Reshaping a minibinder against a SnoaL-like protein

We begin with an 88-residue minibinder that laid its strands across those of its target, a SnoaL-like domain-containing protein from Lactobacillus. Binding was never measured; all the structures and outcomes here are computed predictions.

The starting design: FYLEEELSVEASDEPDPYVYDLKVRDDDGDRFEALIILDEDGRVTPFVNSPAGDDFADRLEDAARARAPDGPITPEDIRRLLDRIFRR

The target: MKKEIISEYFQSWLDKNSKVIKDNFDDKAVYSECYGPIYRNKKEILAWFSDWNEKGTVLVWTIKRIIIIHQTGIVEWHFKCDYLNKISEFDGVSLIDFNLEDKIICIKEFESKSDHYYPYSQN

Here is the predicted structure of the unmutated complex.
Amino acid sequence: MKKEIISEYFQSWLDKNSKVIKDNFDDKAVYSECYGPIYRNKKEILAWFSDWNEKGTVLVWTIKRIIIIHQTGIVEWHFKCDYLNKISEFDGVSLIDFNLEDKIICIKEFESKSDHYYPYSQN
Amino acid sequence: FYLEEELSVEASDEPDPYVYDLKVRDDDGDRFEALIILDEDGRVTPFVNSPAGDDFADRLEDAARARAPDGPITPEDIRRLLDRIFRR
Repeated sequence: MKKEIISEYFQSWLDKNSKVIKDNFDDKAVYSECYGPIYRNKKEILAWFSDWNEKGTVLVWTIKRIIIIHQTGIVEWHFKCDYLNKISEFDGVSLIDFNLEDKIICIKEFESKSDHYYPYSQN
Repeated sequence: FYLEEELSVEASDEPDPYVYDLKVRDDDGDRFEALIILDEDGRVTPFVNSPAGDDFADRLEDAARARAPDGPITPEDIRRLLDRIFRR
């Protein structure tokens, strides 16, 4: 149940379809993006979904692992997008809290530092 | 770095925590949250919610990389790494 809601939410960004948010987020859900914006309720989350998708396209949002602990989902993922003609690609994690009706009430996003490099040259 | 809060996942019905949720303050007073995942292969991956956490993530990754040749990283190793990174 929770894993299905999570998977459908991720897919909704690829489909550019807000139905999953409308149906599965609590009206007062809080969403914290990596490195900045916080959306304080479902109406703000829906506005963000629309506004973001006018400026960009999610190319990849692949779930690597879902761990469910009580009413919390911990989701490891890989993300790639084109936003304002700039490609960004990175790994991240979401902490997703559910209420007792399995509505999403909070999402916090974390990002790994994705720029790995080889410190030794091969000549 | 100063640890302000740890929300480690050590629930009675779960294995030892392989997810560490840390609220951290750096020496400049900037705050961030870090999520550290230790996977089944003993690999350590830090995630942060602020650029202020980038140096913390780098230090943890470097320490984990230095430890990795001695075998898979364990939860006890994570505790040792964190103890060296955080001030009292």

The binder's Leu35 and Phe47 covered a hydrophobic patch around target Val93 and Phe110. Beside them, binder Glu33 formed a salt bridge with target Lys108, and binder Val48 paired its backbone with target Glu111.

Carrying aspartate in place of Glu33, valine for Ala34, proline for Val48 and arginine for Gly71, the first mutant was predicted to bind far worse than the start. It could not be placed reliably on the target. Proline lacks an amide hydrogen for strand pairing, and aspartate may fall short of target Lys108, but the four effects cannot be separated.

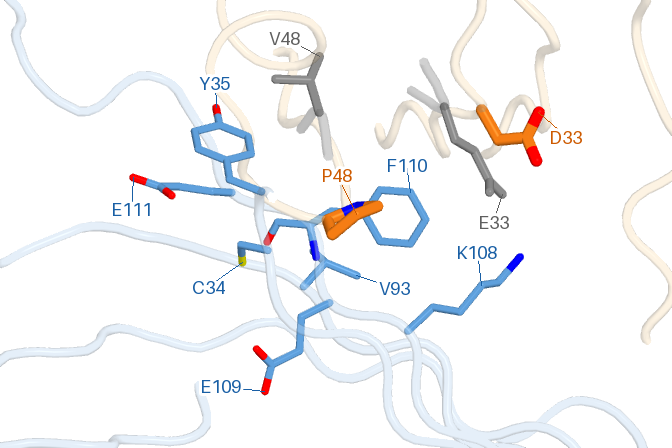
Proline for Val48 and aspartate for Glu33, overlaid on the earlier pose near target Tyr35, Lys108 and Glu111, with old side chains gray, new ones orange and target residues blue. Each close-up shows one of several predicted models, with close polar atoms joined by dashes; the text follows the consensus of the predictions, so the two can differ.

Taken alone, alanine in place of Glu61 left predicted binding about as tight as before. Neither residue at this helix position touched the target steadily, and new contacts from binder Val48 and Asp54 to target Lys113 brought no evident benefit.

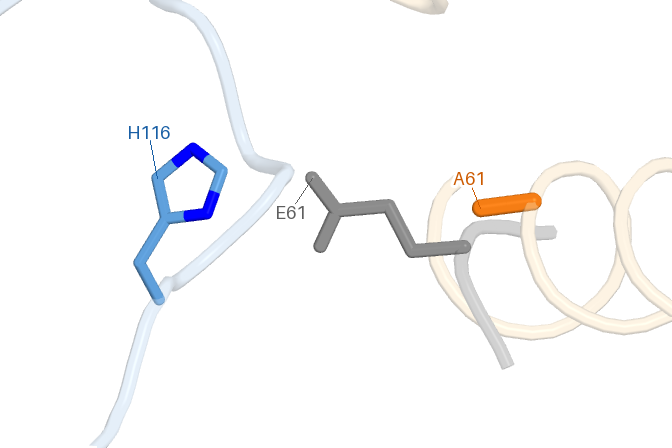
Alanine for Glu61, with target His116.

Substituting glutamate for Pro51 was roughly neutral for predicted affinity. Both residues rested against target Tyr35, suggesting that this contact did not require proline's ring.

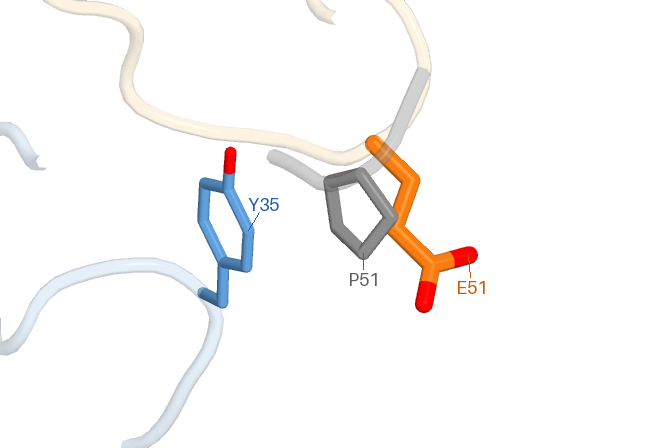
Glutamate for Pro51, beside target Tyr35.

The binder next received tryptophan in place of Glu33, and its computed affinity fell sharply. No dependable binding arrangement emerged. A bulky, neutral ring cannot replace the salt bridge to target Lys108, and it may have crowded target Phe110.

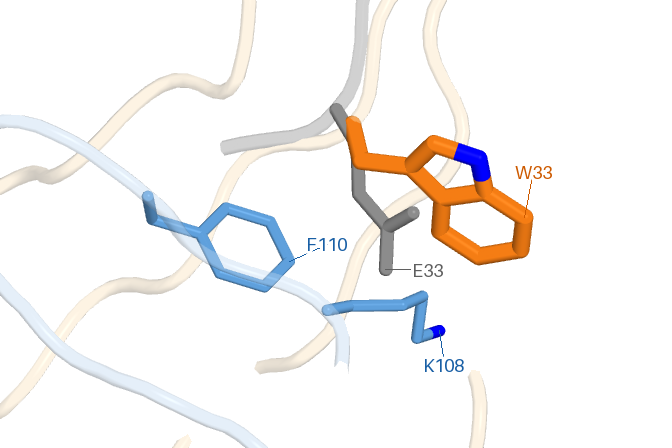
Tryptophan for Glu33, with target Lys108 and Phe110.

Carrying tyrosine in place of Ile37, the binder was expected to bind much like the start. The ring kept this strand's contact with target Glu76 and also reached Val93, without apparent reward.

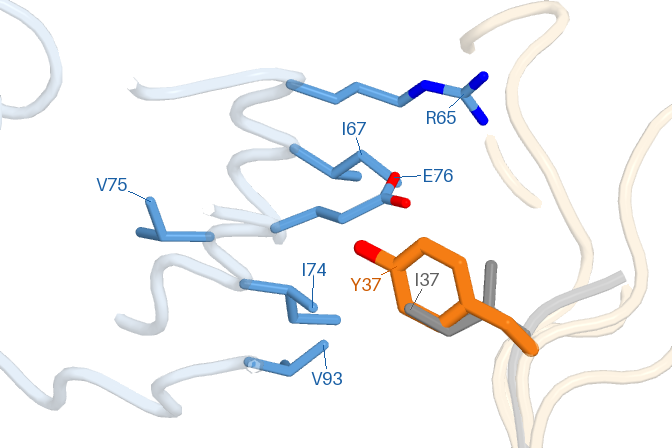
Tyrosine for Ile37, near target Glu76 and Val93.

By itself, leucine in place of Asn49 gave weaker predicted binding. The loop asparagine had touched target Phe110 and shared a backbone hydrogen bond with target Tyr35, whereas the mutant's placement was uncertain. Perhaps the small polar residue supported a loop shape that leucine could not.

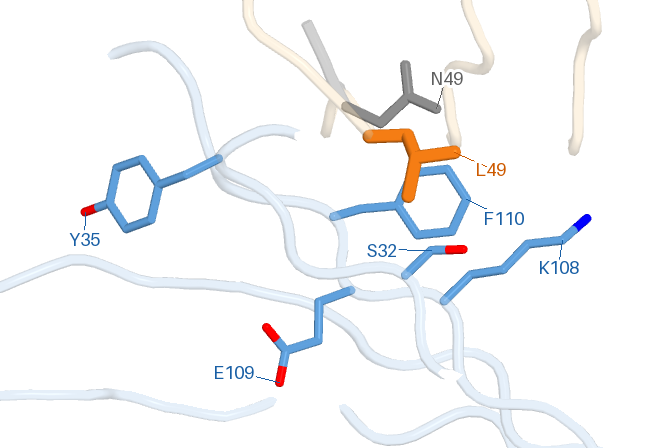
Leucine for Asn49, with target Tyr35 and Phe110.

Substituting leucine for Asp21, still in the starting design, enhanced predicted affinity. On the second strand, aspartate had only grazed target Leu95 and Lys108. Leucine settled against target Leu95 and Phe110, plausibly because a nonpolar side chain covers that patch without the cost of stripping water from a charge. This became the best design so far.

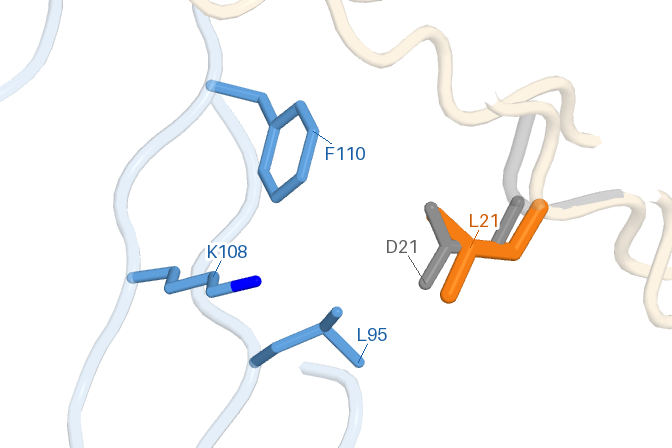
Leucine for Asp21, near target Leu95, Lys108 and Phe110.

That design was given lysine in place of Phe47 and valine in place of Asn49, and modelled affinity plunged. No clear complex formed. On the fourth strand, phenylalanine had spanned target residues including Gly92, Val93 and Phe110, a surface probably ill suited to lysine, though the valine could also have been responsible.

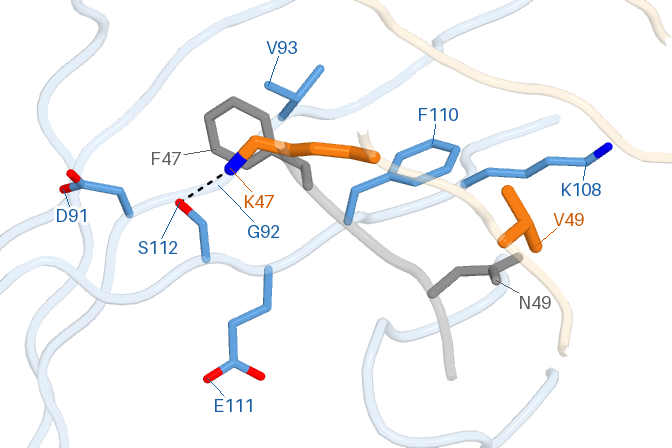
Lysine for Phe47 and valine for Asn49, with target Gly92, Val93 and Phe110.

Carrying just the valine in place of Asn49, the binder was predicted to bind far worse than the best design so far. Asparagine had leaned on target Phe110, while this mutant found no convincing position. Valine was thus damaging enough alone, leaving the cost of Lys47 unknown.

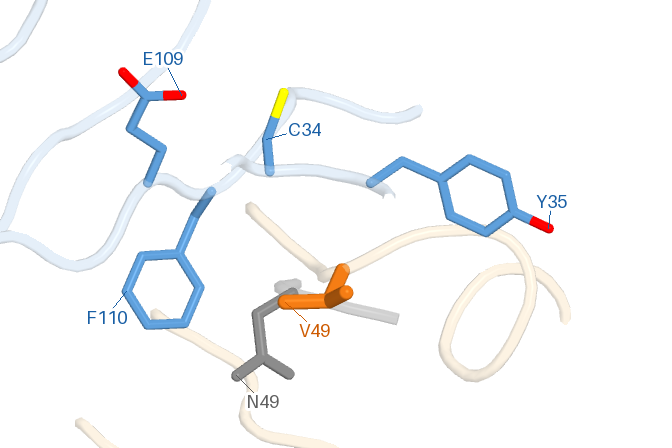
Valine for Asn49, with target Tyr35 and Phe110.

Taken together, isoleucine in place of Asn49 and arginine in place of Pro51 greatly weakened predicted binding. The original residues had met target Phe110 and Tyr35, respectively; the mutant could not be positioned with confidence. Arginine's share is unknown, but isoleucine, like valine, branches near the backbone and may have strained the loop.

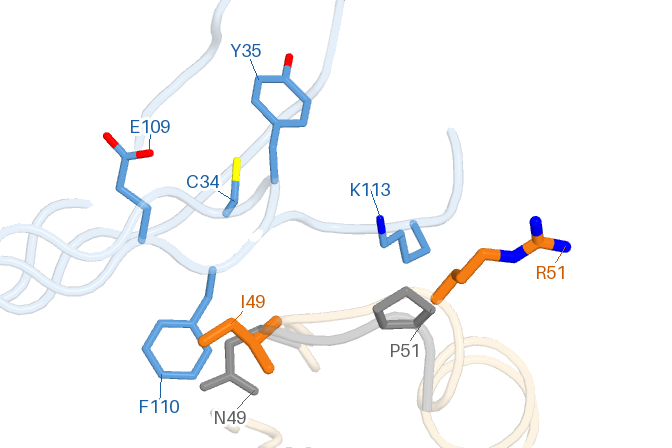
Isoleucine for Asn49 and arginine for Pro51, with target Tyr35, Phe110 and Lys113.

Substituting histidine for Ala57 raised computed affinity. From the helix, alanine had scarcely reached target Ser114. Histidine lay against target Ser112 and Lys113 and hydrogen-bonded to the latter's backbone, while the backbone of binder Pro46 gained a hydrogen bond to target Ser112. A longer, polar side chain apparently bridged the gap to this loop, and His57 joined Leu21 in the best design so far.

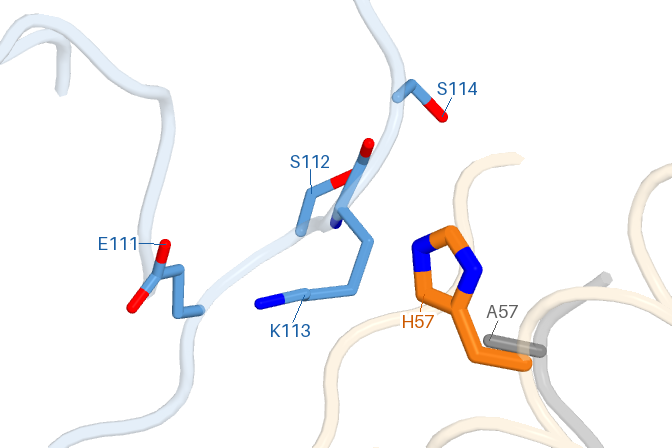
Histidine for Ala57, near target Ser112, Lys113 and Ser114.

The binder then took aspartate in place of Ser12 and valine in place of Pro17, and its predicted affinity rose. In this loop, position 12 made no lasting contact either way, and valine kept proline's contact with target Arg65 but lost that with Ile67. The benefit may have been indirect, since new salt bridges linked binder Asp13 to target Lys3 and binder Glu14 to target Arg65. Both substitutions were kept.

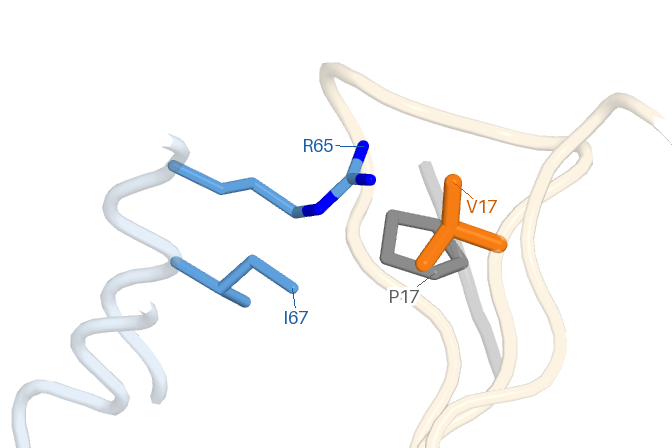
Valine for Pro17, with target Arg65 and Ile67.

Carrying tryptophan in place of Val48, the binder was expected to bind far worse than the best design so far. Yet it retained the backbone bond to target Glu111, added a hydrogen bond to target Tyr35 and reached Ser112 and Lys113. Farther away, binder Ala11, Glu14 and Val17 lost contacts while Asp12 gained others. The large ring may have shifted the binder, but the local contacts do not explain the loss.

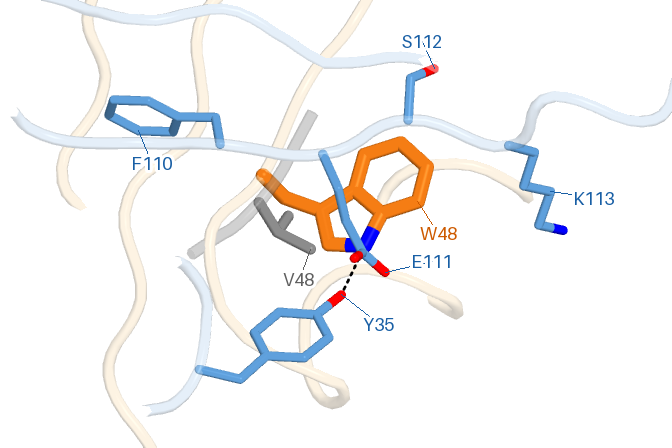
Tryptophan for Val48, near target Tyr35, Glu111 and Lys113.

Tried alone in this newer background, glutamate in place of Pro51 gave predicted binding about equal to the best design so far. Contact with target Tyr35 again survived, and proline stayed.

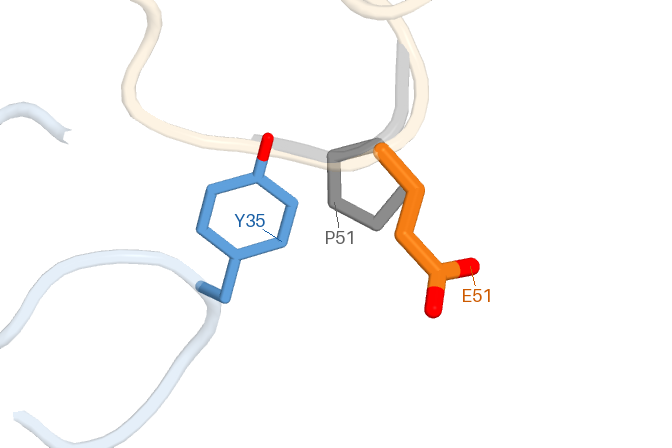
Glutamate for Pro51, with target Tyr35.

Substituting isoleucine for Leu35, leucine for Asp39, tryptophan for Pro51 and methionine for the binder's Arg65 reduced modelled affinity severely. Positions 35 and 51 kept their partners and Leu39 met target Arg65, but Met65 gave up contact with target Tyr117. Binder Arg43 came near the likewise positive target Arg65, and target Tyr35 lost its contact with Val48 and its hydrogen bond with Asp54. Repulsion and those losses may both have mattered, though no single substitution can be blamed.

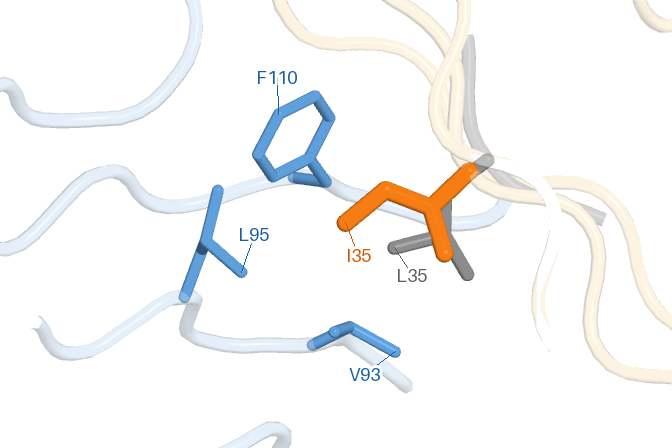
Isoleucine for Leu35, near target Val93, Leu95 and Phe110.

With methionine in place of Leu35 and asparagine in place of Ile37, predicted affinity fell steeply. Methionine still covered target Val93, Leu95 and Phe110, but asparagine only brushed target Glu76, where isoleucine had made firm contact. Since tyrosine had been tolerated there, position 37 may need bulk, although methionine could have contributed.

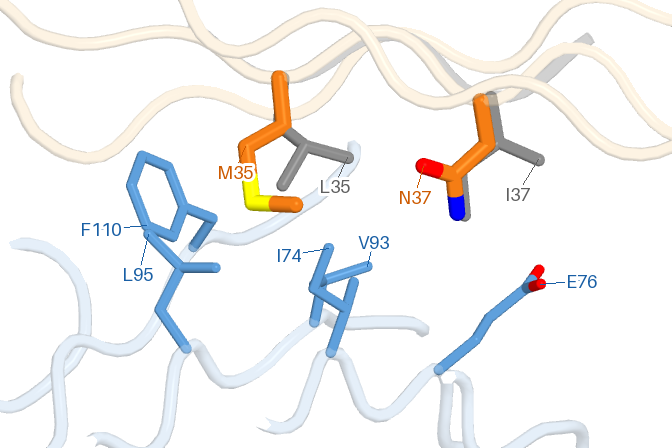
Methionine for Leu35 and asparagine for Ile37, near target Glu76, Val93 and Phe110.

Carrying aspartate in place of both Glu5 and Ala11, glutamate for Asp13 and leucine for Arg59, the binder was predicted to bind better than the best design so far. Positions 5 and 59, in the first strand and the helix, had no steady partners before or after. In the loop, position 11 still touched target Ile67 and position 13 still paired with target Lys3. These unchanged contacts leave the gain unexplained. All four substitutions were kept.

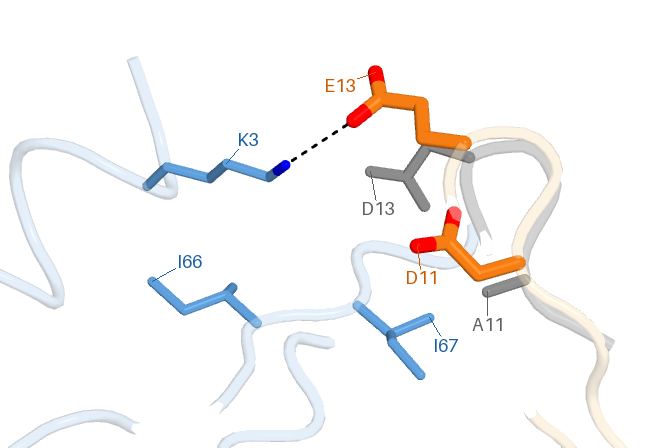
Aspartate for Ala11 and glutamate for Asp13, near target Lys3 and Ile67.

That mutant was the best overall, with a confidently modelled interface and far better predicted binding than the start. It had acquired Asp5, Asp11, Asp12, Glu13, Val17, Leu21, His57 and Leu59.

Its sequence: FYLEDELSVEDDEEPDVYVYLLKVRDDDGDRFEALIILDEDGRVTPFVNSPAGDDFHDLLEDAARARAPDGPITPEDIRRLLDRIFRR

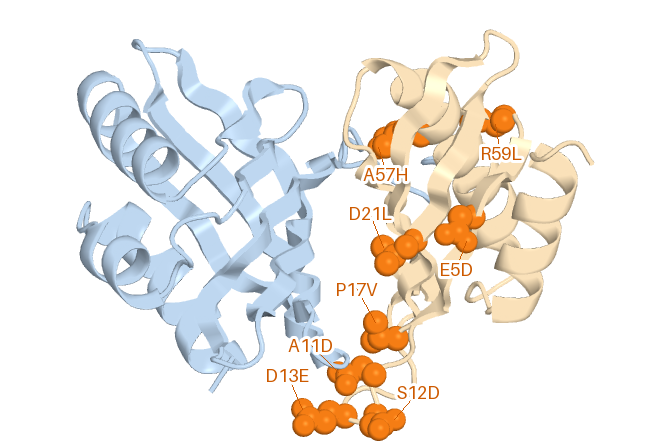
The final complex, with the target pale blue, the binder pale orange and side chains that differ from the start as orange spheres.

So what does this target want? The predictions favor a hydrophobic center, with binder Leu21, Leu35 and Phe47 over target Val93, Leu95 and Phe110, and probably a bulky residue at 37. Around it, they favor glutamate at 33 for target Lys108, a compact valine at 48 with its backbone paired, and asparagine at 49. At the edges, they favor histidine at 57 reaching the backbone of target Lys113, and acidic residues at 13 and 14 facing target Lys3 and Arg65. They argue against tryptophan at binder positions 33 or 48 and branched hydrophobic residues at 49. More tentatively, because these came with other changes, they discourage proline at 48, a small polar residue at 37 and positive charge near target Arg65.